The target is a CENP-V/GFA domain-containing protein.

Target sequence: MIKGQCLCGAIQYEYLGEIEQSILCYCQHCKLAQGSVAGWNSPLDQSKFRIVQGIKYLKEYFHTEHKARVFCMECASPIYSYRKDLAGVIRLRLGTVTEGSIPAPTEEFFTEQKPDFLDIKK

Starting antibody Fv, numbered sequentially along each chain: VH: QVQLVQSGAEVKKPGSSVKVSCKASGYTFSRQFIHWVRQAPGQGLEWMGEILPRFGKTDYNQRFKGRVTITADESTSTAYMELSSLRSEDTAVYYCARFGGSPYPGLDIWGQGTLVTVSS VL: DIVMTQTPLSLSVTPGQPASISCRSSQSIKSILSQTFLHWYLQKPGQSPQLLIYEVSNRFSGVPDRFSGSGSGTDFTLKISRVEAEDVGVYYCMQMFSPPYTFGQGTKLEIK

Predicted structure:
């Protein structure tokens, strides 16, 4: 079981499964949306994902007609994204996970936009 | 074990204010909402508002807007509900209740209730 | 505001017989994630309310399995398969989807 929350704790969620994919996306939209070097997400079975506290604090931003980014309206923590034209799947922001195992990233997208410093050792 | 223990009964005059306390123990007070619910004699339950102690985030039933103030003190794990400009129809038992979150989303723990009587 | 309407408002039951309480919301209380924020409480005489059922059909810890909840959309039901003396009190449904959060009027259960 995976558990997570927004920064302020008003929103809390659970996932009744395991994180099987760990994805880094370096596209400009992910970087802008999360204020970070990459988006870090996993596609999850929506039927196993639930909001256990703070549903009224979830706010959607529709980037396109069909794609929404969902975040806490109080503290701005991004929680997940989804597409209206792809039922049954949400993409969880793995940085919000507080309990459970997350595998090392297995996939990277838009690697031509990856900052050079992310591969520096020592 | 999780408990909410409320302050004792009060008798108030119309136009005055009352402040009811709700002391929490047995869980992380700051991370879960505390709700306030009242019940007039022989009547049903009425939601008054809520607070998330860590953030101080409140939400009020508009029916009480301007008269109810909900606060929390993390250092004492105590929530407070203050109702001002009291009227005779404010005579009720006032409950605090915790929103359980995981694993039990809902008002899973309730205080014992505080009777507030408003009479001249 | 979302209005929660319970029927009946009073119920008199012979011990060992079933009881059924209906709760209707004035609008959907189901999220896009298919969670329905409908809870049931029992207030025994002289006591604080206690959680019985959360999210339509899930029994709270220690609640006997003779209590069950069902429903979807705007129509919800609490059933007691075999009423016992300890079940006496007032039953409330509550929505916690959209503030202000609201309760039904209550259903008083009595033993014949």
């Amino acid at each position: 079981m995976i558990k997570g929350q927004c920064l302020c704790g008003a929103i809390q969620y659970e996932y009744l499964g395991e994180i099987e994919q760990s994805i880094l996306c370096y596209c400009q939209h992910c970087k802008l949306a999360q204020g970070s070097v990459a988006g870090w997400n996993s596609p999850l079975d929506q039927s196993k994902f639930r909001i256990v506290q703070g549903i009224k604090y979830l706010k959607e931003y529709f980037h396109t007609e069909h794609k929404a980014r969902v975040f806490c309206m109080e503290c701005a923590s991004p929680i997940y994204s989804y597409r209206k034209d792809l039922a049954g799947v949400i993409r969880l922001r793995l940085g919000t996970v507080t309990e459970g195992s997350i595998p090392a990233p297995t996939e990277e997208f838009f690697t031509e936009q990856k900052p050079d410093f992310l591969d520096i050792k020592k | 074990q999780v408990q909410l223990v409320q302050s004792g009964a009060e008798v108030k005059k119309p136009g005055s204010s009352v402040k009811v306390s709700c002391k929490a123990s047995g869980y992380t007070f700051s991370r879960q909402f505390i709700h306030w619910v009242r019940q007039a004699p022989g009547q049903g339950l009425e939601w008054m508002g809520e607070i998330l102690p860590r953030f101080g985030k409140t939400d009020y039933n508009q029916r009480f807007k301007g008269r109810v103030t909900i606060t929390a003190d993390e250092s004492t794990s105590t929530a407070y509900m203050e109702l001002s400009s009291l009227r005779s129809e404010d005579t009720a038992v006032y409950y605090c209740a915790r929103f359980g979150g995981s694993p039990y989303p809902g008002l899973d723990i309730w205080g014992q209730g505080t009777l507030v009587t408003v009479s001249s | 505001d979302i209005v929660m309407t319970q029927t009946p408002l009073s119920l008199s039951v012979t011990p060992g017989q079933p009881a059924s309480i209906s709760c209707r919301s004035s609008q959907s209380i189901k999220s896009i994630l298919s969670q329905t924020f409908l809870h049931w409480y029992l207030q025994k005489p002289g006591q604080s309310p206690q959680l019985l059922i959360y999210e339509v059909s899930n029994r709270f810890s220690g609640v006997p399995d003779r209590f069950s909840g069902s429903g979807s959309g705007t129509d919800f039901t609490l059933k007691i398969s075999r009423v016992e003396a300890e079940d006496v009190g007032v039953y409330y449904c509550m929505q916690m989807f959209s503030p202000p959060y609201t309760f039904g009027q209550g259903t008083k259960l009595e033993i014949k």

All structures and mutation effects described here come from computational prediction, not from measurement.

## Round 1: VL P99S

The mutation P99S in CDR-L3 raises predicted affinity and gives the first new running best. VL Pro99 rests against target Lys56, and serine does the same. The gains lie on either side, where VL Phe97 now meets target Ile55 and VL Tyr101 meets target Lys56. Removing the proline's backbone constraint may let the loop settle more closely against the target.

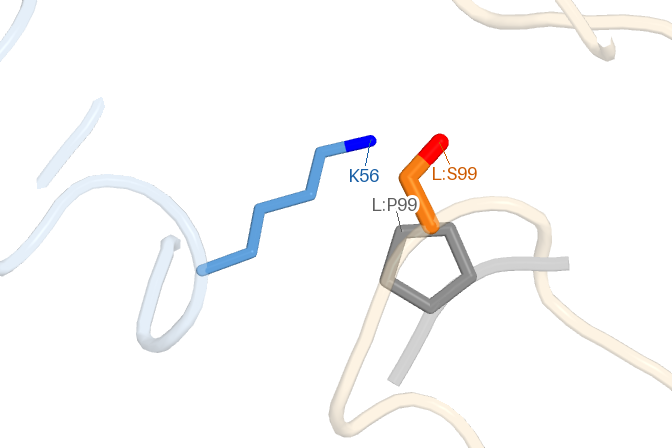
VL P99S beside target Lys56, with the old side chain in gray, the new one in orange and the target residue in blue. Each close-up shows one of several predicted models, with close polar atoms joined by dashes; the description keeps to bonds found in a majority of the models.

## Round 2: VH R54G

With R54G in CDR-H2, predicted affinity is higher, and the mutation is carried forward. Neither arginine nor glycine makes a lasting contact with the target, although VH Ser102 in CDR-H3 gains one with target Val52. The benefit is presumably indirect, perhaps through greater loop freedom or the loss of a bulky charged group.

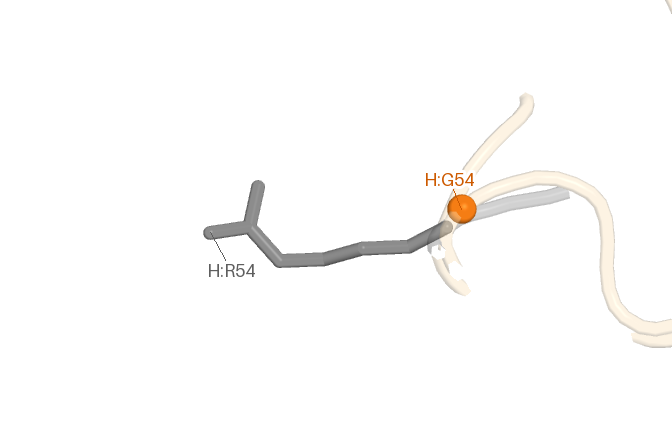
VH R54G, with no target residue near enough to be drawn.

## Round 3: VH R31T

R31T in CDR-H1 leaves predicted affinity about the same, so the running best keeps its arginine. Threonine gives up the side-chain hydrogen bonds to target Gln5 and Gln12 but preserves the backbone hydrogen bonds to target Gln12 and Gln53. The side-chain bonds appear to add little, as is common where water can replace them.

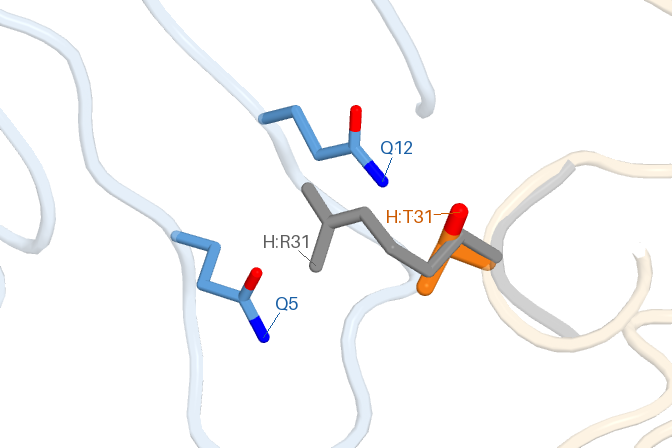
VH R31T with target Gln5 and Gln12.

## Round 4: VH F55L

Predicted affinity is lower with F55L in CDR-H2, and the mutation is set aside. Both side chains lie against target Cys8, so no lost partner explains the result. A broad, flat ring may cover this target loop better than branched leucine does.

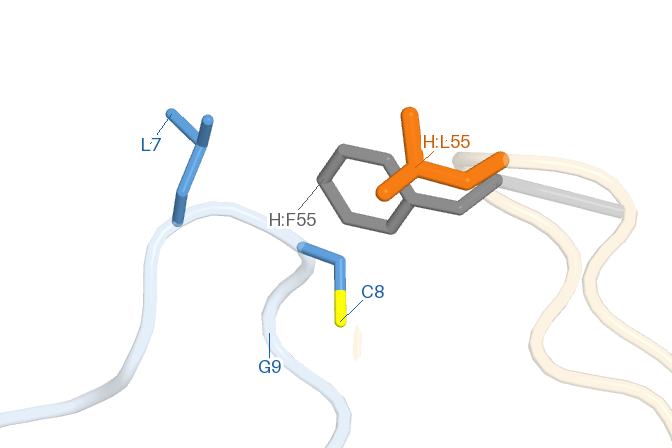
VH F55L beside target Leu7, Cys8 and Gly9.

## Round 5: VL S31A

S31A in CDR-L1 makes no appreciable difference to predicted affinity and is not kept. VL Ser31 touches target Ile55, whereas alanine has no persistent partner. Its neighbour VL Ile32 picks up target Ile55 while leaving target Tyr82, a rearrangement that may compensate for the loss.

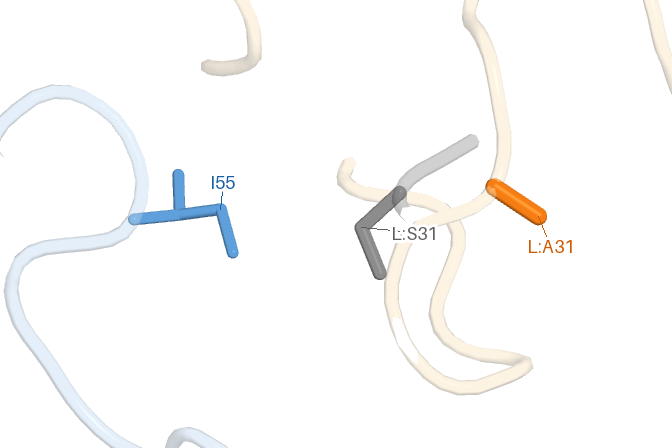
VL S31A next to target Ile55.

## Round 6: VH F99E

After F99E in CDR-H3, predicted affinity is essentially unchanged, and the running best stands. VH Phe99 packs against target Gln53, while glutamate only grazes target Gln53 and Gly54. That so different a side chain is tolerated suggests that the ring's contact contributes little.

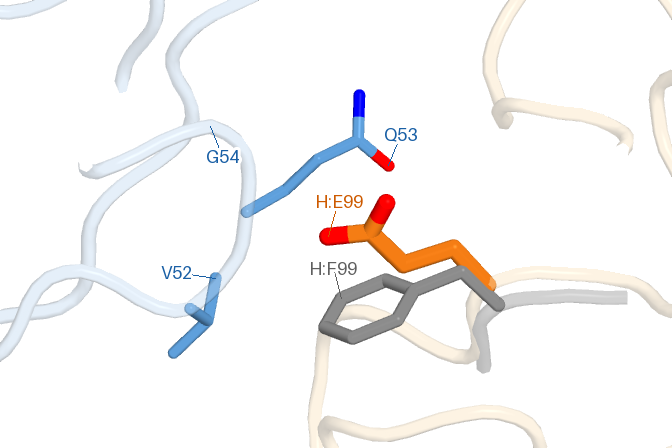
VH F99E with target Val52, Gln53 and Gly54.

## Round 7: VL Q35T

Q35T in CDR-L1 gives far lower predicted affinity, so glutamine stays. VL Gln35 lies along target Arg50 and Ile51 and forms a hydrogen bond to the Ile51 backbone. Threonine holds none of these contacts, probably because it is too short to reach the strand. New contacts elsewhere, from VH Phe99 to target Val52 and from VL Ser99 to target Lys56, do not make up the loss.

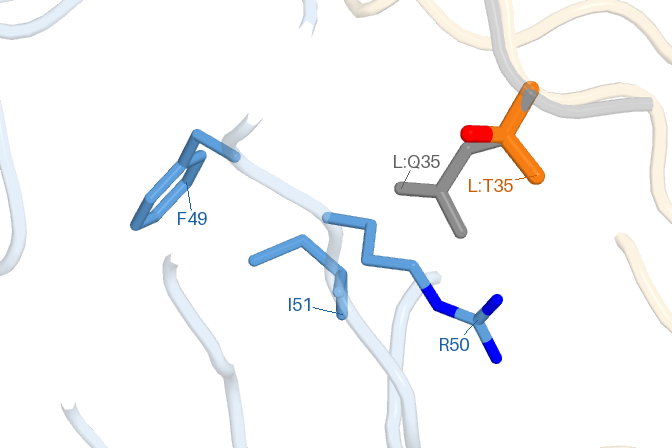
VL Q35T alongside target Phe49, Arg50 and Ile51.

## Round 8: VH K57I

Predicted affinity rises with K57I in CDR-H2, which joins the running best. VH Lys57 packs against target Tyr57 and Glu74 and forms a salt bridge with the latter. Isoleucine forfeits the salt bridge, still touches both residues and also reaches target Cys8. Nonpolar packing seems to be worth more here than a charge pair, whose attraction can be largely offset by the cost of shedding water.

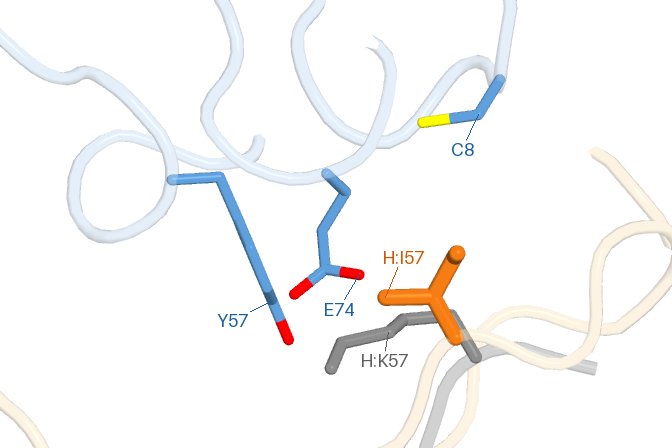
VH K57I among target Cys8, Tyr57 and Glu74.

## Round 9: VL S99W

S99W in CDR-L3 lowers predicted affinity, and serine is retained. In the running best, VL Ser99 only brushes target Lys56. Tryptophan packs against target Lys56 and Tyr57, but VH Glu50 and VH Asp59 both lose their salt bridges to that lysine, and the aspartate also loses its packing against it. The large indole probably disturbs a charge network worth more than the added contact.

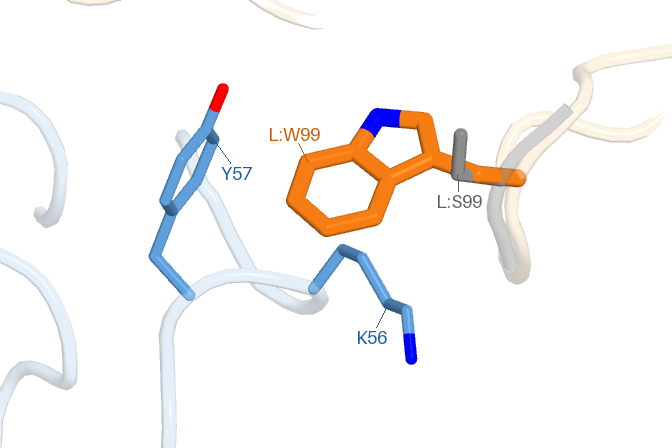
VL S99W with target Lys56 and Tyr57.

## Round 10: VH F55Y

With F55Y in CDR-H2, predicted affinity holds level, and the running best keeps phenylalanine. Tyrosine rests on target Cys8 just as phenylalanine does. Taken with the leucine result, this points to a preference for an aromatic ring, with or without a hydroxyl.

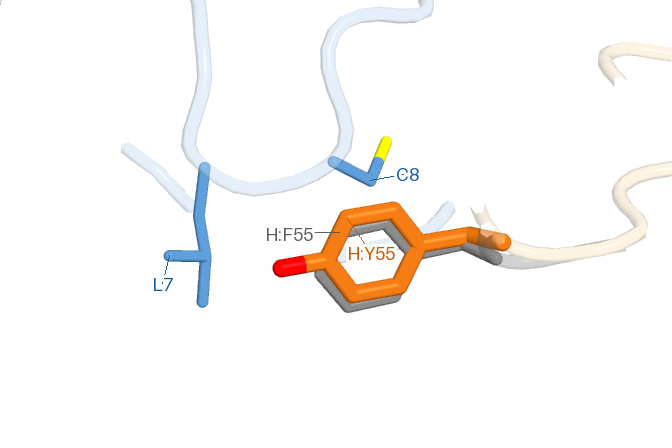
VH F55Y beside target Leu7 and Cys8.

## Round 11: VL S34G

S34G in CDR-L1 is neutral for predicted affinity and is not adopted. Neither residue engages the target consistently. Although the position adjoins the sensitive VL Gln35, its own side chain appears dispensable.

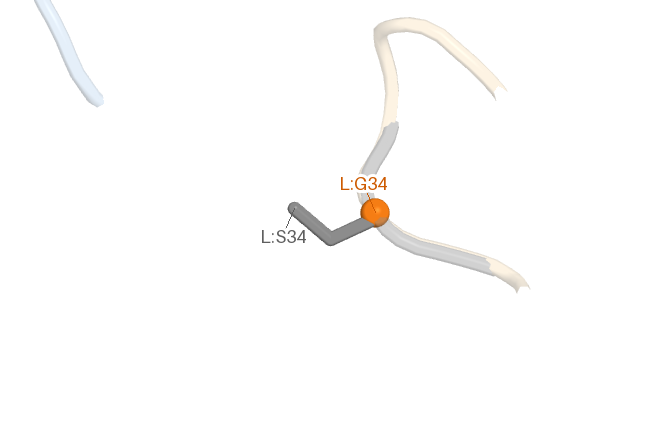
VL S34G, with no target residue close enough to show.

## Round 12: VH G106A

Predicted affinity stays about where it was after G106A in CDR-H3, so glycine remains. Neither glycine nor alanine has a regular partner on the target. The adjacent VH Pro105 gains a contact with target Val52, but without evident benefit.

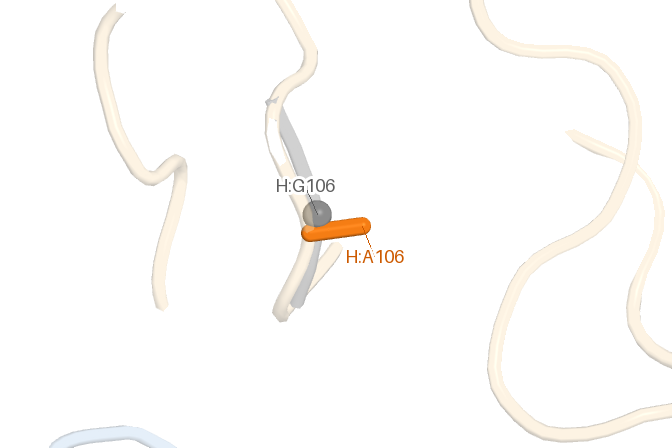
VH G106A, with no target residue within drawing range.

## Round 13: VH F33Y

F33Y in CDR-H1 lowers predicted affinity sharply and is rejected. VH Phe33 sits against target Ala10, Gln53 and Tyr57. Tyrosine keeps these partners and adds a hydrogen bond to the Ala10 backbone. Elsewhere, VL Glu55 gains a salt bridge with target Arg50, and VL Ser31 loses touch with target Ile55.

These contacts do not readily explain so large a fall. One possibility is that the ring already fits snugly, so that accommodating a hydroxyl costs hydration energy or shifts the whole Fv.

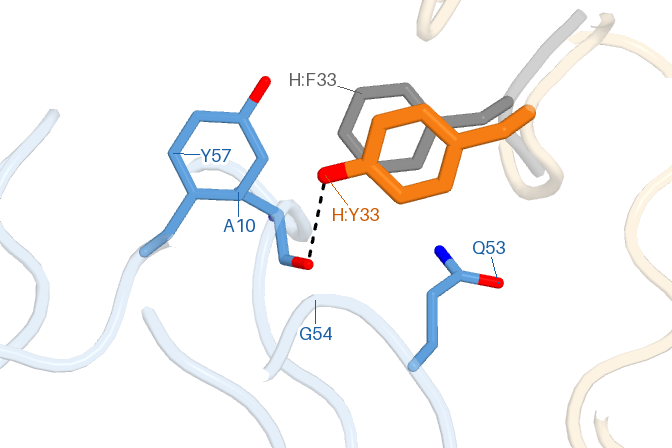
VH F33Y with target Ala10, Gln53, Gly54 and Tyr57.

## Round 14: VH R31S

R31S in CDR-H1 yields much the same predicted affinity as the running best, which is unchanged. Serine, like arginine, makes backbone hydrogen bonds with target Gln12 and Gln53. This agrees with the threonine result and suggests that the position works mainly through its backbone.

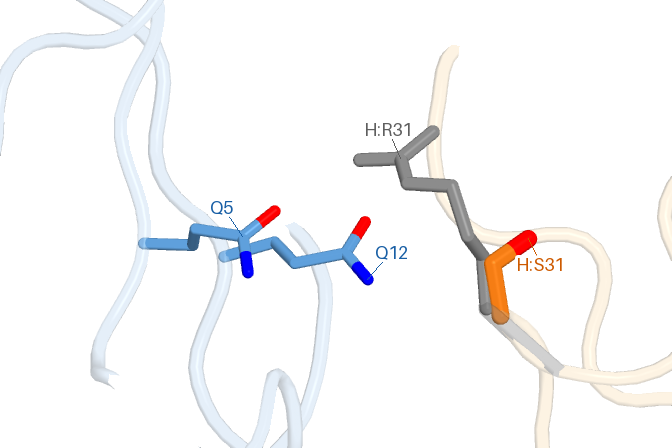
VH R31S near target Gln5 and Gln12.

## Round 15: VH G101A

No clear change in predicted affinity follows G101A in CDR-H3, and it is not carried forward. VH Gly101 has only a glancing contact with target Val52, whereas alanine packs against target Gln53. VL Glu55 also gains a salt bridge with target Arg50. There seems to be room for a methyl group here, but no net reward for it.

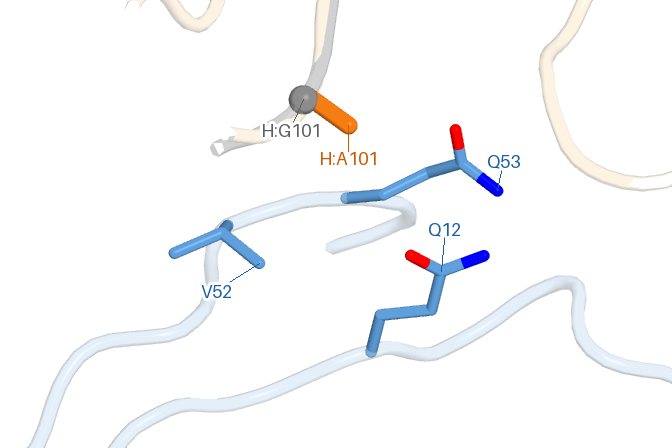
VH G101A with target Gln12, Val52 and Gln53.

## The resulting design and the target's preferences

The best design overall combines VL P99S, VH R54G and VH K57I. Its predicted affinity is far higher than that of the start, and its interface is modelled with moderate confidence.

Final sequence: VH: QVQLVQSGAEVKKPGSSVKVSCKASGYTFSRQFIHWVRQAPGQGLEWMGEILPGFGITDYNQRFKGRVTITADESTSTAYMELSSLRSEDTAVYYCARFGGSPYPGLDIWGQGTLVTVSS VL: DIVMTQTPLSLSVTPGQPASISCRSSQSIKSILSQTFLHWYLQKPGQSPQLLIYEVSNRFSGVPDRFSGSGSGTDFTLKISRVEAEDVGVYYCMQMFSSPYTFGQGTKLEIK

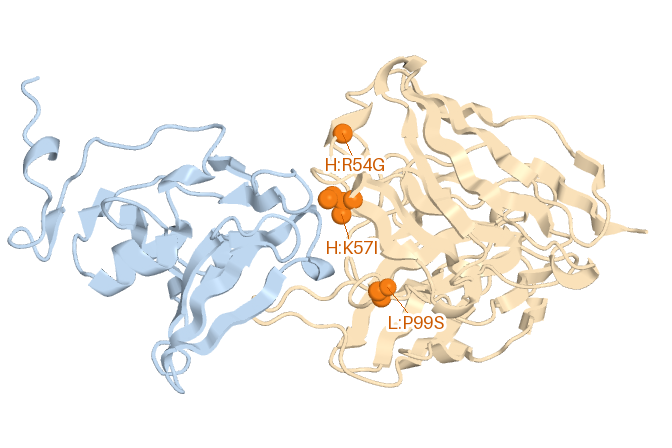
The whole final complex, with the target in pale blue, the binder in pale orange and the side chains that differ from the start as orange spheres.

The predictions favor a binder that covers the target from Phe49 to Tyr57, together with the loop from Cys8 to Ala10. The most sensitive positions tested are VL 35, where glutamine reaches the backbone of target Ile51, and VH 33, where phenylalanine fits against target Ala10, Gln53 and Tyr57. Around target Cys8, the predictions prefer an aromatic ring at VH 55 and nonpolar isoleucine over lysine at VH 57.

Target Lys56 appears best served by the acidic VH Glu50 and VH Asp59, although neither was mutated, with a small serine nearby at VL 99. Away from direct contact, glycine is favored over arginine at VH 54. VH 31, 99, 101 and 106 and VL 31 and 34 tolerate the substitutions tried.

The changes to avoid, on these predictions, are shortening VL Gln35, adding a hydroxyl to VH Phe33, replacing the ring at VH 55 with leucine, and placing rigid proline or bulky tryptophan at VL 99.